User: The target is protein-glutamate methylesterase from Bacteroidota, possibly one domain of it: MKNKYIVALGASAGGLAALSEFFENTLPDGVSYVITTHLYAHQKSRLTEMIQKHSAIDVCTVENNMQIKSNIVYVMPENKTMTIDEGNLILTDRDLSVKVNNAIDMFFVSLAEDTLFRKIAIIFSGMGKDGTKGVKALAKAGAYIIAQTPDTAGEESMPESVIAAGYINAILDPKYMPQAIIDIMTTNESL

The starting nanobody, numbered sequentially along its chain, is: QVQLVETGGGLVQPGGSLKLSCAASGSTSSIYLSGWYRQAPGKQRELVATMTSRGSTYSEDSVKGRFTISRDNAKNTVYLQMNSLKPEDTAVYYCNAIPKSRSSGAYWGQGTQVTVSS

The predicted pose of the binder on its target:
Amino acid sequence: MKNKYIVALGASAGGLAALSEFFENTLPDGVSYVITTHLYAHQKSRLTEMIQKHSAIDVCTVENNMQIKSNIVYVMPENKTMTIDEGNLILTDRDLSVKVNNAIDMFFVSLAEDTLFRKIAIIFSGMGKDGTKGVKALAKAGAYIIAQTPDTAGEESMPESVIAAGYINAILDPKYMPQAIIDIMTTNESL
Amino acid sequence: QVQLVETGGGLVQPGGSLKLSCAASGSTSSIYLSGWYRQAPGKQRELVATMTSRGSTYSEDSVKGRFTISRDNAKNTVYLQMNSLKPEDTAVYYCNAIPKSRSSGAYWGQGTQVTVSS
Repeated sequence: MKNKYIVALGASAGGLAALSEFFENTLPDGVSYVITTHLYAHQKSRLTEMIQKHSAIDVCTVENNMQIKSNIVYVMPENKTMTIDEGNLILTDRDLSVKVNNAIDMFFVSLAEDTLFRKIAIIFSGMGKDGTKGVKALAKAGAYIIAQTPDTAGEESMPESVIAAGYINAILDPKYMPQAIIDIMTTNESL
Repeated sequence: QVQLVETGGGLVQPGGSLKLSCAASGSTSSIYLSGWYRQAPGKQRELVATMTSRGSTYSEDSVKGRFTISRDNAKNTVYLQMNSLKPEDTAVYYCNAIPKSRSSGAYWGQGTQVTVSS
């Protein structure tokens, strides 16, 4: 039986360009991709359509209690909090009274408790530091952590925050991340 | 390729100070993140402090205000100044370096022992 992989992708301002570069390159089979993001303004499905244009992998917007499958890209809907439990993506309404959107941290922390999947986490362009706490939790749970090279990010602060926190395994331009995932999986399967 | 060598560990009394050095050689211009980690016997390795090539720094709460990371670019050396040392700071201290690259992993030094004991 092959190991099952989740690649958790966190993105915010400037992140669409980075995600597009990521998905336009060859990606391995056997991986579930989960995108958490603050990119939405007014239309939930628009990000899904934009990513699908650059992806050979089917892209869908998450619905509550959706069981993840390999070779699908799952996009978190706007105004929700998302967690994962036993391979199911769980949505709850976001508490809009909370000023700071911690959507990336909340998903990453829930994923750190998972025992079903090998985990790779990637932080792309964004403002603020959402994702840094989640990356810390994932790293302690054995996940491989990649940050977008800040020089390539439209908004550098989010990847810089993750890098500075020191729980990082690699700093890569988005176009090189797919090959890194292939290399990680090849190394693990050879052990 | 980057090689890292730690020096400066030793035995010190509580309240004392040490300065650790991490000398880097090889392809040092690609290094983006430099860090100090420590591992006490029977425990997992934990982060102590980091510095990016842009000069951003981070320190864990347990050492904040007592430990300072710095570097000398001319010598390709990263330092950890440790003040007000406590017995719980006793550990092997490792430096690491993470480059910007197309395929990467961290480079690690061999470690240097710090023992804080009266």

Advisor: Nothing here is measured: all structures and effects on binding are a model's predictions.

User: What does Thr50Ile/Ser104Met do to the nanobody?

Advisor: The modelled interaction gets much weaker. Thr50 in CDR2 hydrogen-bonds to the backbone of target Ala164, which isoleucine's side chain cannot do, while Ser104 in CDR3 only grazes the target. The variant has no reliable pose, so blaming that bond is an inference. The starting design remains the template.

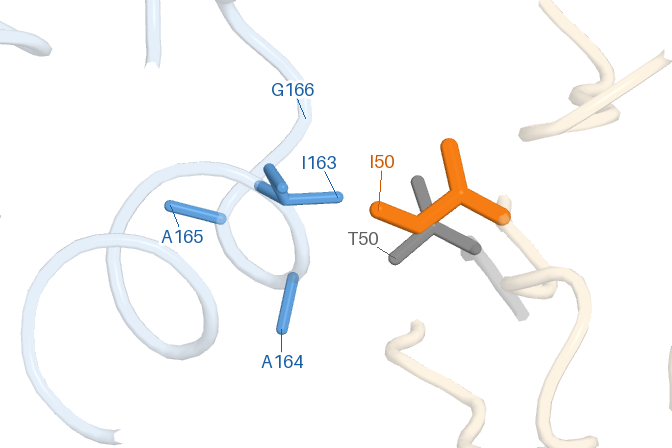
Thr50Ile is shown near target Ala164 and Gly166, with the old side chain gray, the new one orange and target residues blue. These views use one predicted model apiece and draw its polar contacts as dashes; the discussion ignores those that don't recur across predictions.

User: What about Thr50Ser/Thr52Phe/Ser101Met?

Advisor: It is far inferior by the score and cannot be placed confidently. Thr52 in CDR2 hydrogen-bonds to target Glu160 and rests against Ala164, where phenylalanine would add bulk without a hydroxyl. Serine keeps position 50's hydroxyl, and Ser101 has little contact to lose, but either change could contribute.

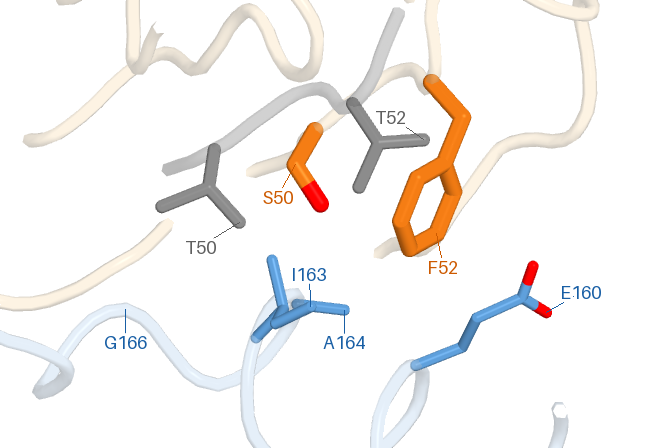
Thr52Phe and Thr50Ser appear beside target Glu160 and Ala164.

User: And Ser56Glu/Ser104Asn?

Advisor: This pair is expected to reduce affinity. Ser56 in CDR2 also hydrogen-bonds to target Glu160, so glutamate would replace a donor with a like charge. Repulsion is plausible, though the pose is uncertain and Ser104Asn is not assessed separately.

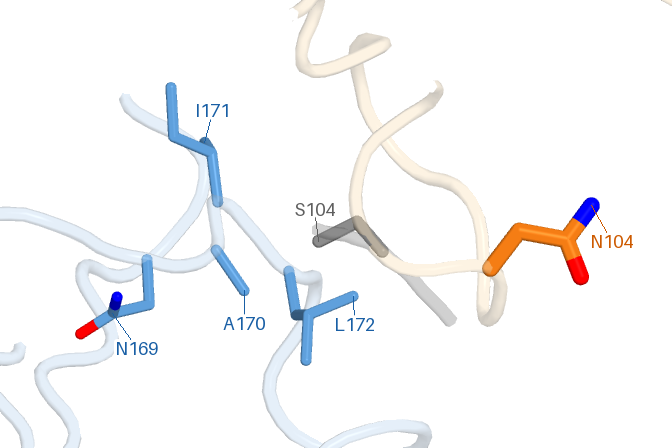
Ser104Asn is shown with target residues Asn169 to Leu172.

User: How does Thr52Ile/Tyr58Phe fare?

Advisor: The modelled interaction gets weaker. Both CDR2 changes remove a hydroxyl. Phenylalanine keeps the ring that lies against target Ala165, whereas isoleucine cannot keep the bond to target Glu160. That makes position 52 the likelier cause, with no dependable pose to confirm it.

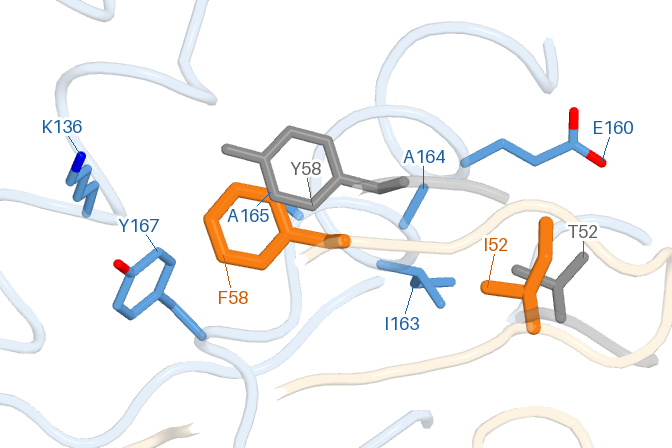
Thr52Ile/Tyr58Phe is drawn with target Glu160, Ala164 and Ala165.

User: What happens with Ser101Ala/Ser104Asp?

Advisor: By the score, it is far inferior. Both CDR3 serines merely brush the target strand around Leu172, and the variant finds no convincing placement. Such light contacts do not explain the loss.

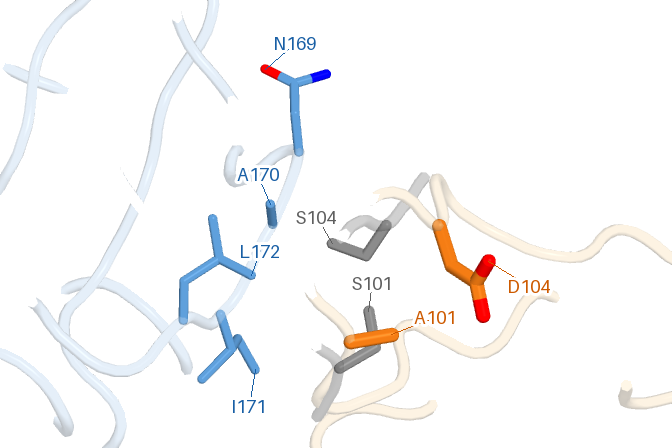
Ser101Ala/Ser104Asp appears with target residues Asn169 to Leu172.

User: And Ser101Gly/Arg102Lys?

Advisor: The modelled interaction gets much stronger, and this variant becomes the template. Where serine hardly made contact, Gly101 forms backbone-to-backbone hydrogen bonds with target Ile171 and Asp173, and its backbone also bonds to Thr149. Lys102 stays against target Tyr176 but loses arginine's hydrogen bond. Binder Lys100 and Ser104 gain packing on target Ile171 and Leu172, respectively. Glycine's flexibility may let CDR3 pair with the strand, although neither change is isolated.

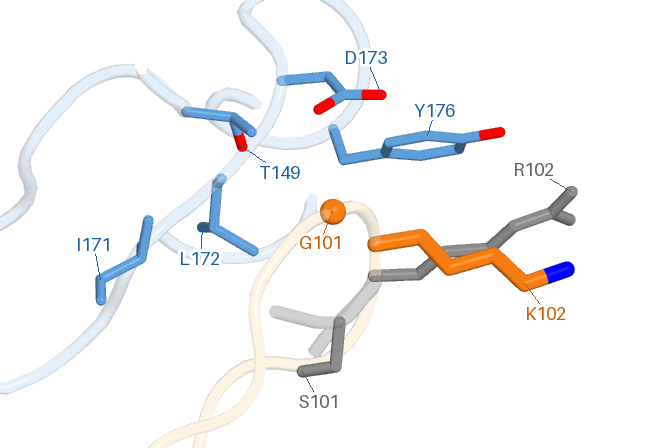
Ser101Gly/Arg102Lys is shown with target Thr149, Ile171, Asp173 and Tyr176.

User: What does Lys100Tyr/Ser103Ile do?

Advisor: Predicted affinity is about unchanged, so the template stays. Tyr100 keeps lysine's packing against target Thr149 and Ile171 but gives up the salt bridge to Asp151, suggesting that this charge pair is dispensable. Position 103 remains at the fringe of the interface.

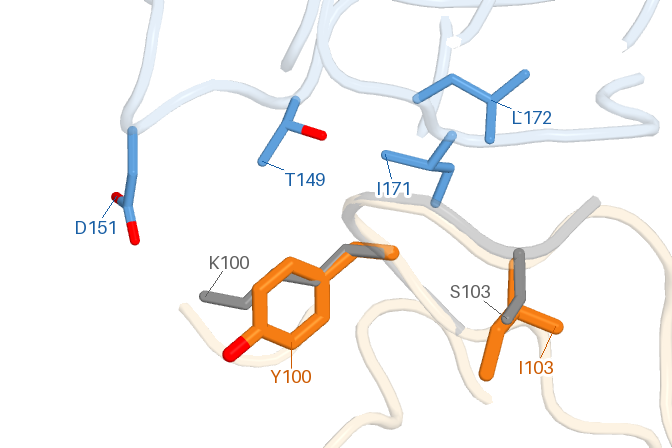
Lys100Tyr/Ser103Ile appears near target Thr149, Asp151 and Ile171.

User: What about Thr50Ile/Ser104Gln?

Advisor: It is expected to reduce affinity sharply, and no trustworthy pose emerges. Isoleucine again removes the hydroxyl that bonds to target Ala164, while glutamine may be too long where Ser104 now fits against target Leu172.

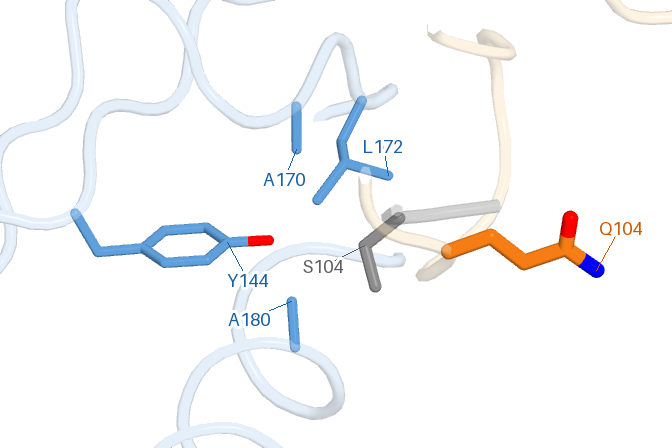
Ser104Gln is drawn with target Tyr144, Ala170 and Leu172.

User: And Arg54Val/Lys102Leu?

Advisor: This variant is far inferior by the score. In the template, Arg54 in CDR2 forms a salt bridge with target Glu156, and Lys102 leans on target Tyr176. Removing a positive charge beside an acidic patch probably hurts, but the binding geometry is unresolved and Leu102 may share the blame.

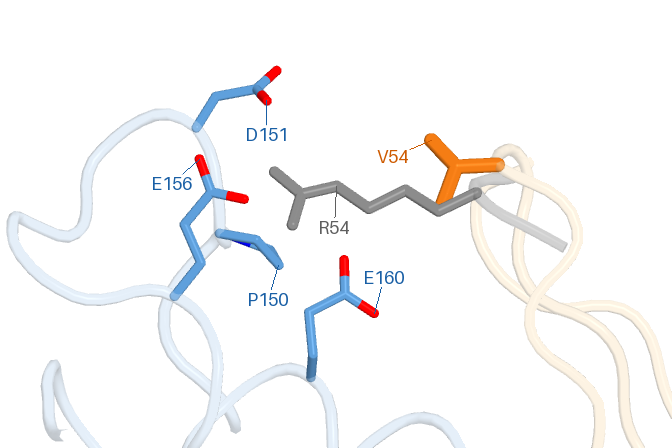
Arg54Val is shown near target Asp151, Glu156 and Glu160.

User: How does Pro99Thr/Ser103Ile fare?

Advisor: It is expected to enhance affinity, and both changes enter the template. Neither CDR3 position makes much contact before or after. Elsewhere, binder Ser104 gains packing on target Ala170 and a hydrogen bond to the Ile171 backbone, binder Leu33 reaches target Ile168, and Gly101 loses its bond to target Thr149. The benefit therefore looks indirect, perhaps through a shift of the loop.

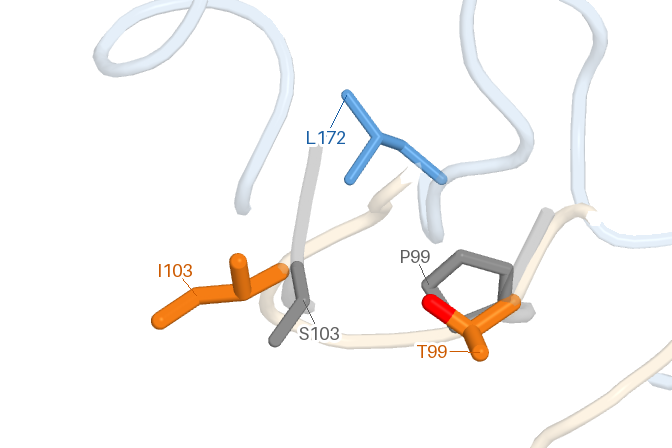
Ser103Ile and Pro99Thr appear with target Leu172.

User: What happens with Tyr32Ile/Leu33Phe?

Advisor: The modelled interaction becomes far weaker. Tyr32 in CDR1 covers target Pro150, Glu160, Ile163 and Ile171 and hydrogen-bonds to Glu160, whereas isoleucine reaches only Ile171. Phe33 keeps target Ile163 but trades Ile168 for Gly166. Gly101 also loses both backbone bonds, suggesting that CDR1 packing helps hold CDR3 in place.

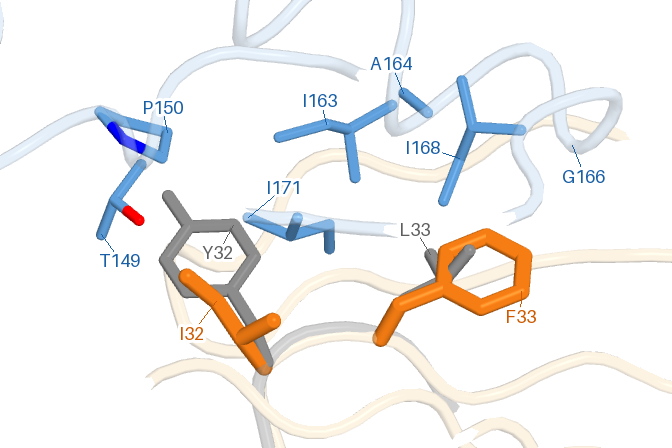
Tyr32Ile/Leu33Phe is drawn with target Pro150, Ile163, Ile168 and Ile171.

User: And Thr50Glu/Arg54Leu/Thr99Val?

Advisor: A large reduction in affinity is expected, with no reliable pose. Glutamate cannot donate a hydrogen bond as Thr50 can at target Ala164, and leucine cannot reproduce Arg54's salt bridges to target Asp151 and Glu156. These seem likelier causes than the change at Thr99, which only skims target Ile171.

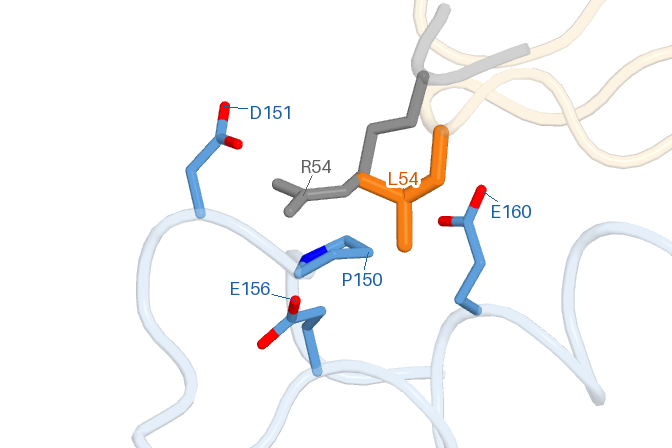
Arg54Leu is laid onto the template's pose near target Asp151 and Glu156.

User: What about Thr50Ile/Ile98Arg?

Advisor: By the score it is far inferior, and its placement is uncertain. Ile98 in CDR3 sits against target Ile168 and Ile171, a hydrophobic surface that should suit arginine poorly. Thr50Ile could also account for the loss, since every variant carrying it falls steeply.

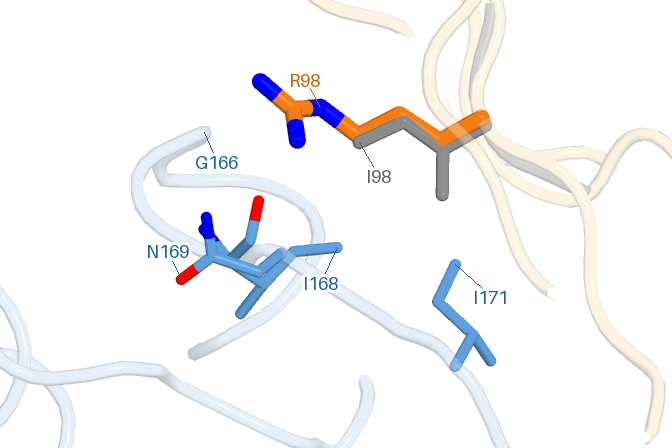
Ile98Arg is overlaid on the template's pose beside target Ile168 and Ile171.

User: What does Leu33Asp/Arg54Gly do?

Advisor: It makes the modelled interaction much weaker. Asp33 loses target Ile168 and brings a charge against hydrophobic Ile163. Gly54 keeps no steady contact, forfeiting both salt bridges. Binder Tyr32 and Thr52 also lose their hydrogen bonds to target Glu160, so the disruption spreads beyond the changed positions.

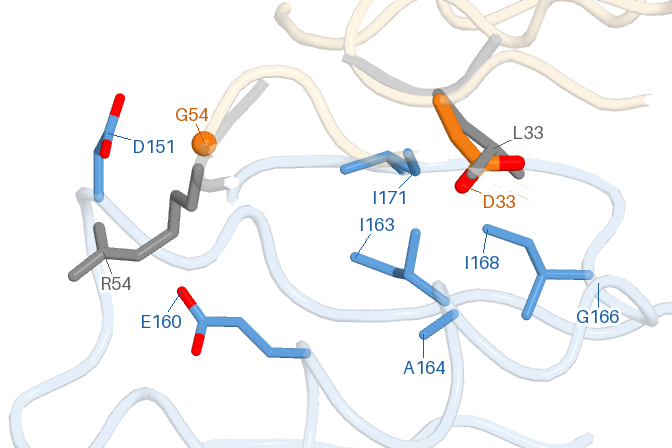
Leu33Asp/Arg54Gly appears with target Asp151, Glu160, Ile163 and Ile168.

User: And Lys100Tyr/Lys102Arg/Ile103Asp?

Advisor: It is roughly level by the score, and the template is kept. Tyr100 retains target Ile171 but loses Thr149 and Asp151, Arg102 still meets target Tyr176, and Asp103 has no lasting contact. Gly101's bond to target Asp173 and Ser104's packing on target Ile171 also go. The contacts do not explain why these losses cost so little.

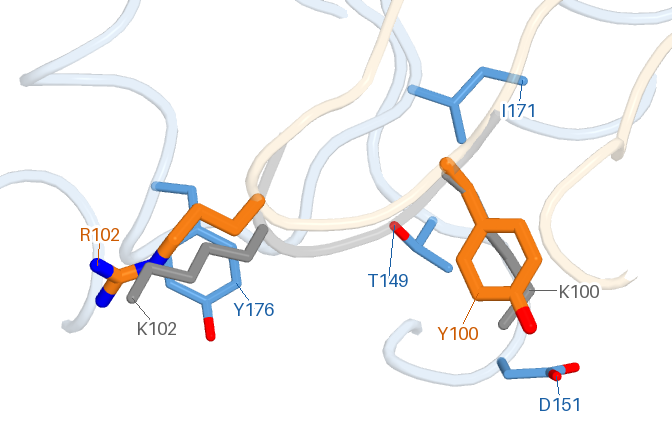
Lys100Tyr and Lys102Arg are shown with target Thr149, Asp151, Ile171 and Tyr176.

User: How does Tyr58Thr/Lys100Tyr/Gly105Glu fare?

Advisor: It is superior by the score and becomes the template. Thr58 keeps the contact with target Ala165 and adds a hydrogen bond to the Ala164 backbone. Tyr100 lies against target Thr149 and Ile171 without lysine's salt bridge, position 105 makes no steady contact either way, and binder Arg54 gains packing on target Pro150. The new bond might help, but no change is isolated.

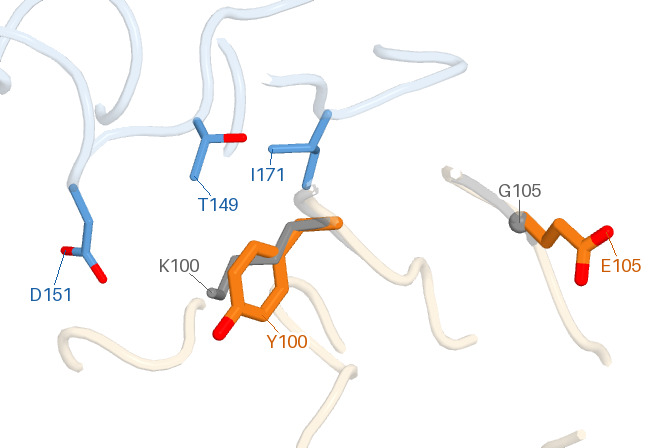
Lys100Tyr and Gly105Glu are drawn with target Thr149, Asp151 and Ile171.

User: What about Thr58Phe/Tyr100Lys?

Advisor: The modelled interaction stays about as strong, so the template stands. Phe58 keeps target Ala165 but loses the backbone bond, while Lys100 regains the salt bridge to target Asp151. The effects may cancel or both be small, which leaves the source of the previous gain open.

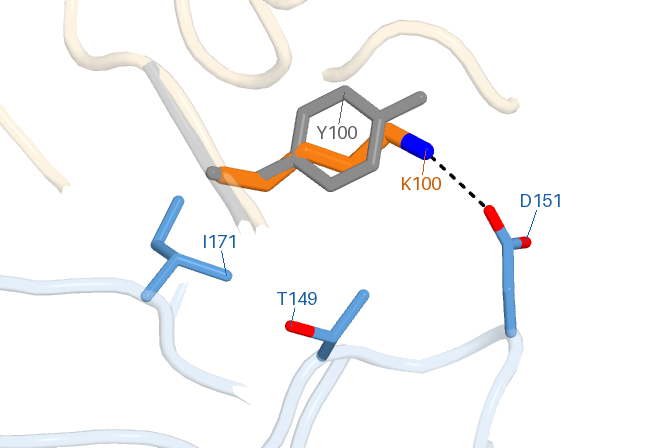
Tyr100Lys appears beside target Thr149, Asp151 and Ile171.

User: Which design is best overall?

Advisor: The current template, carrying Tyr58Thr/Pro99Thr/Lys100Tyr/Ser101Gly/Arg102Lys/Ser103Ile/Gly105Glu, is far superior to the start by the score and has a confidently predicted interface. Its sequence is: QVQLVETGGGLVQPGGSLKLSCAASGSTSSIYLSGWYRQAPGKQRELVATMTSRGSTTSEDSVKGRFTISRDNAKNTVYLQMNSLKPEDTAVYYCNAITYGKISEAYWGQGTQVTVSS

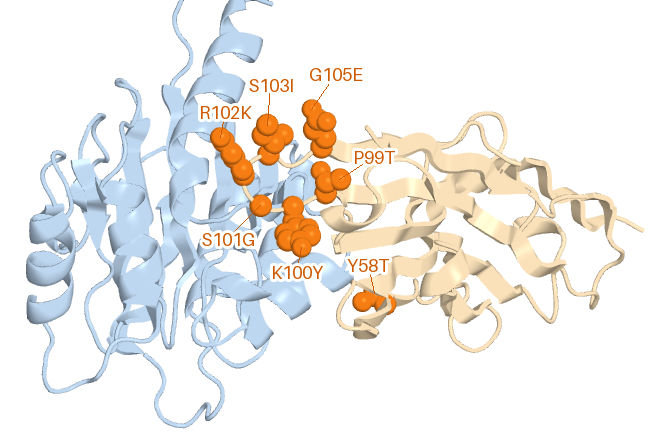
The final complex shows the target in pale blue and the binder in pale orange, with side chains that differ from the start as orange spheres.

User: What does this target want from a binder?

Advisor: The predictions favor a CDR3 whose backbone pairs with target Ile171 and Asp173, with glycine at 101 and a small serine at 104. Target Ile163, Ile168 and Ile171 suit the aromatic and aliphatic cover of binder Tyr32, Leu33 and Ile98. The acidic patch suits hydroxyls at binder 32, 52 and 56 for target Glu160, and arginine at 54 for target Asp151 and Glu156. Binder Thr50 bonds to the backbone of target Ala164. Framework Tyr37, Leu47 and Glu60 meet target Gly166 and Tyr167, but are never varied.

There is more freedom at binder 58 (threonine or phenylalanine), 100 (lysine or tyrosine), 102 (lysine or arginine) and 103. Because changes come in groups, single-position lessons are inferences, but the predictions argue against bulk at 50 and 52, acid at 56, charge at 33 or 98, and losing the ring at 32 or the arginine at 54.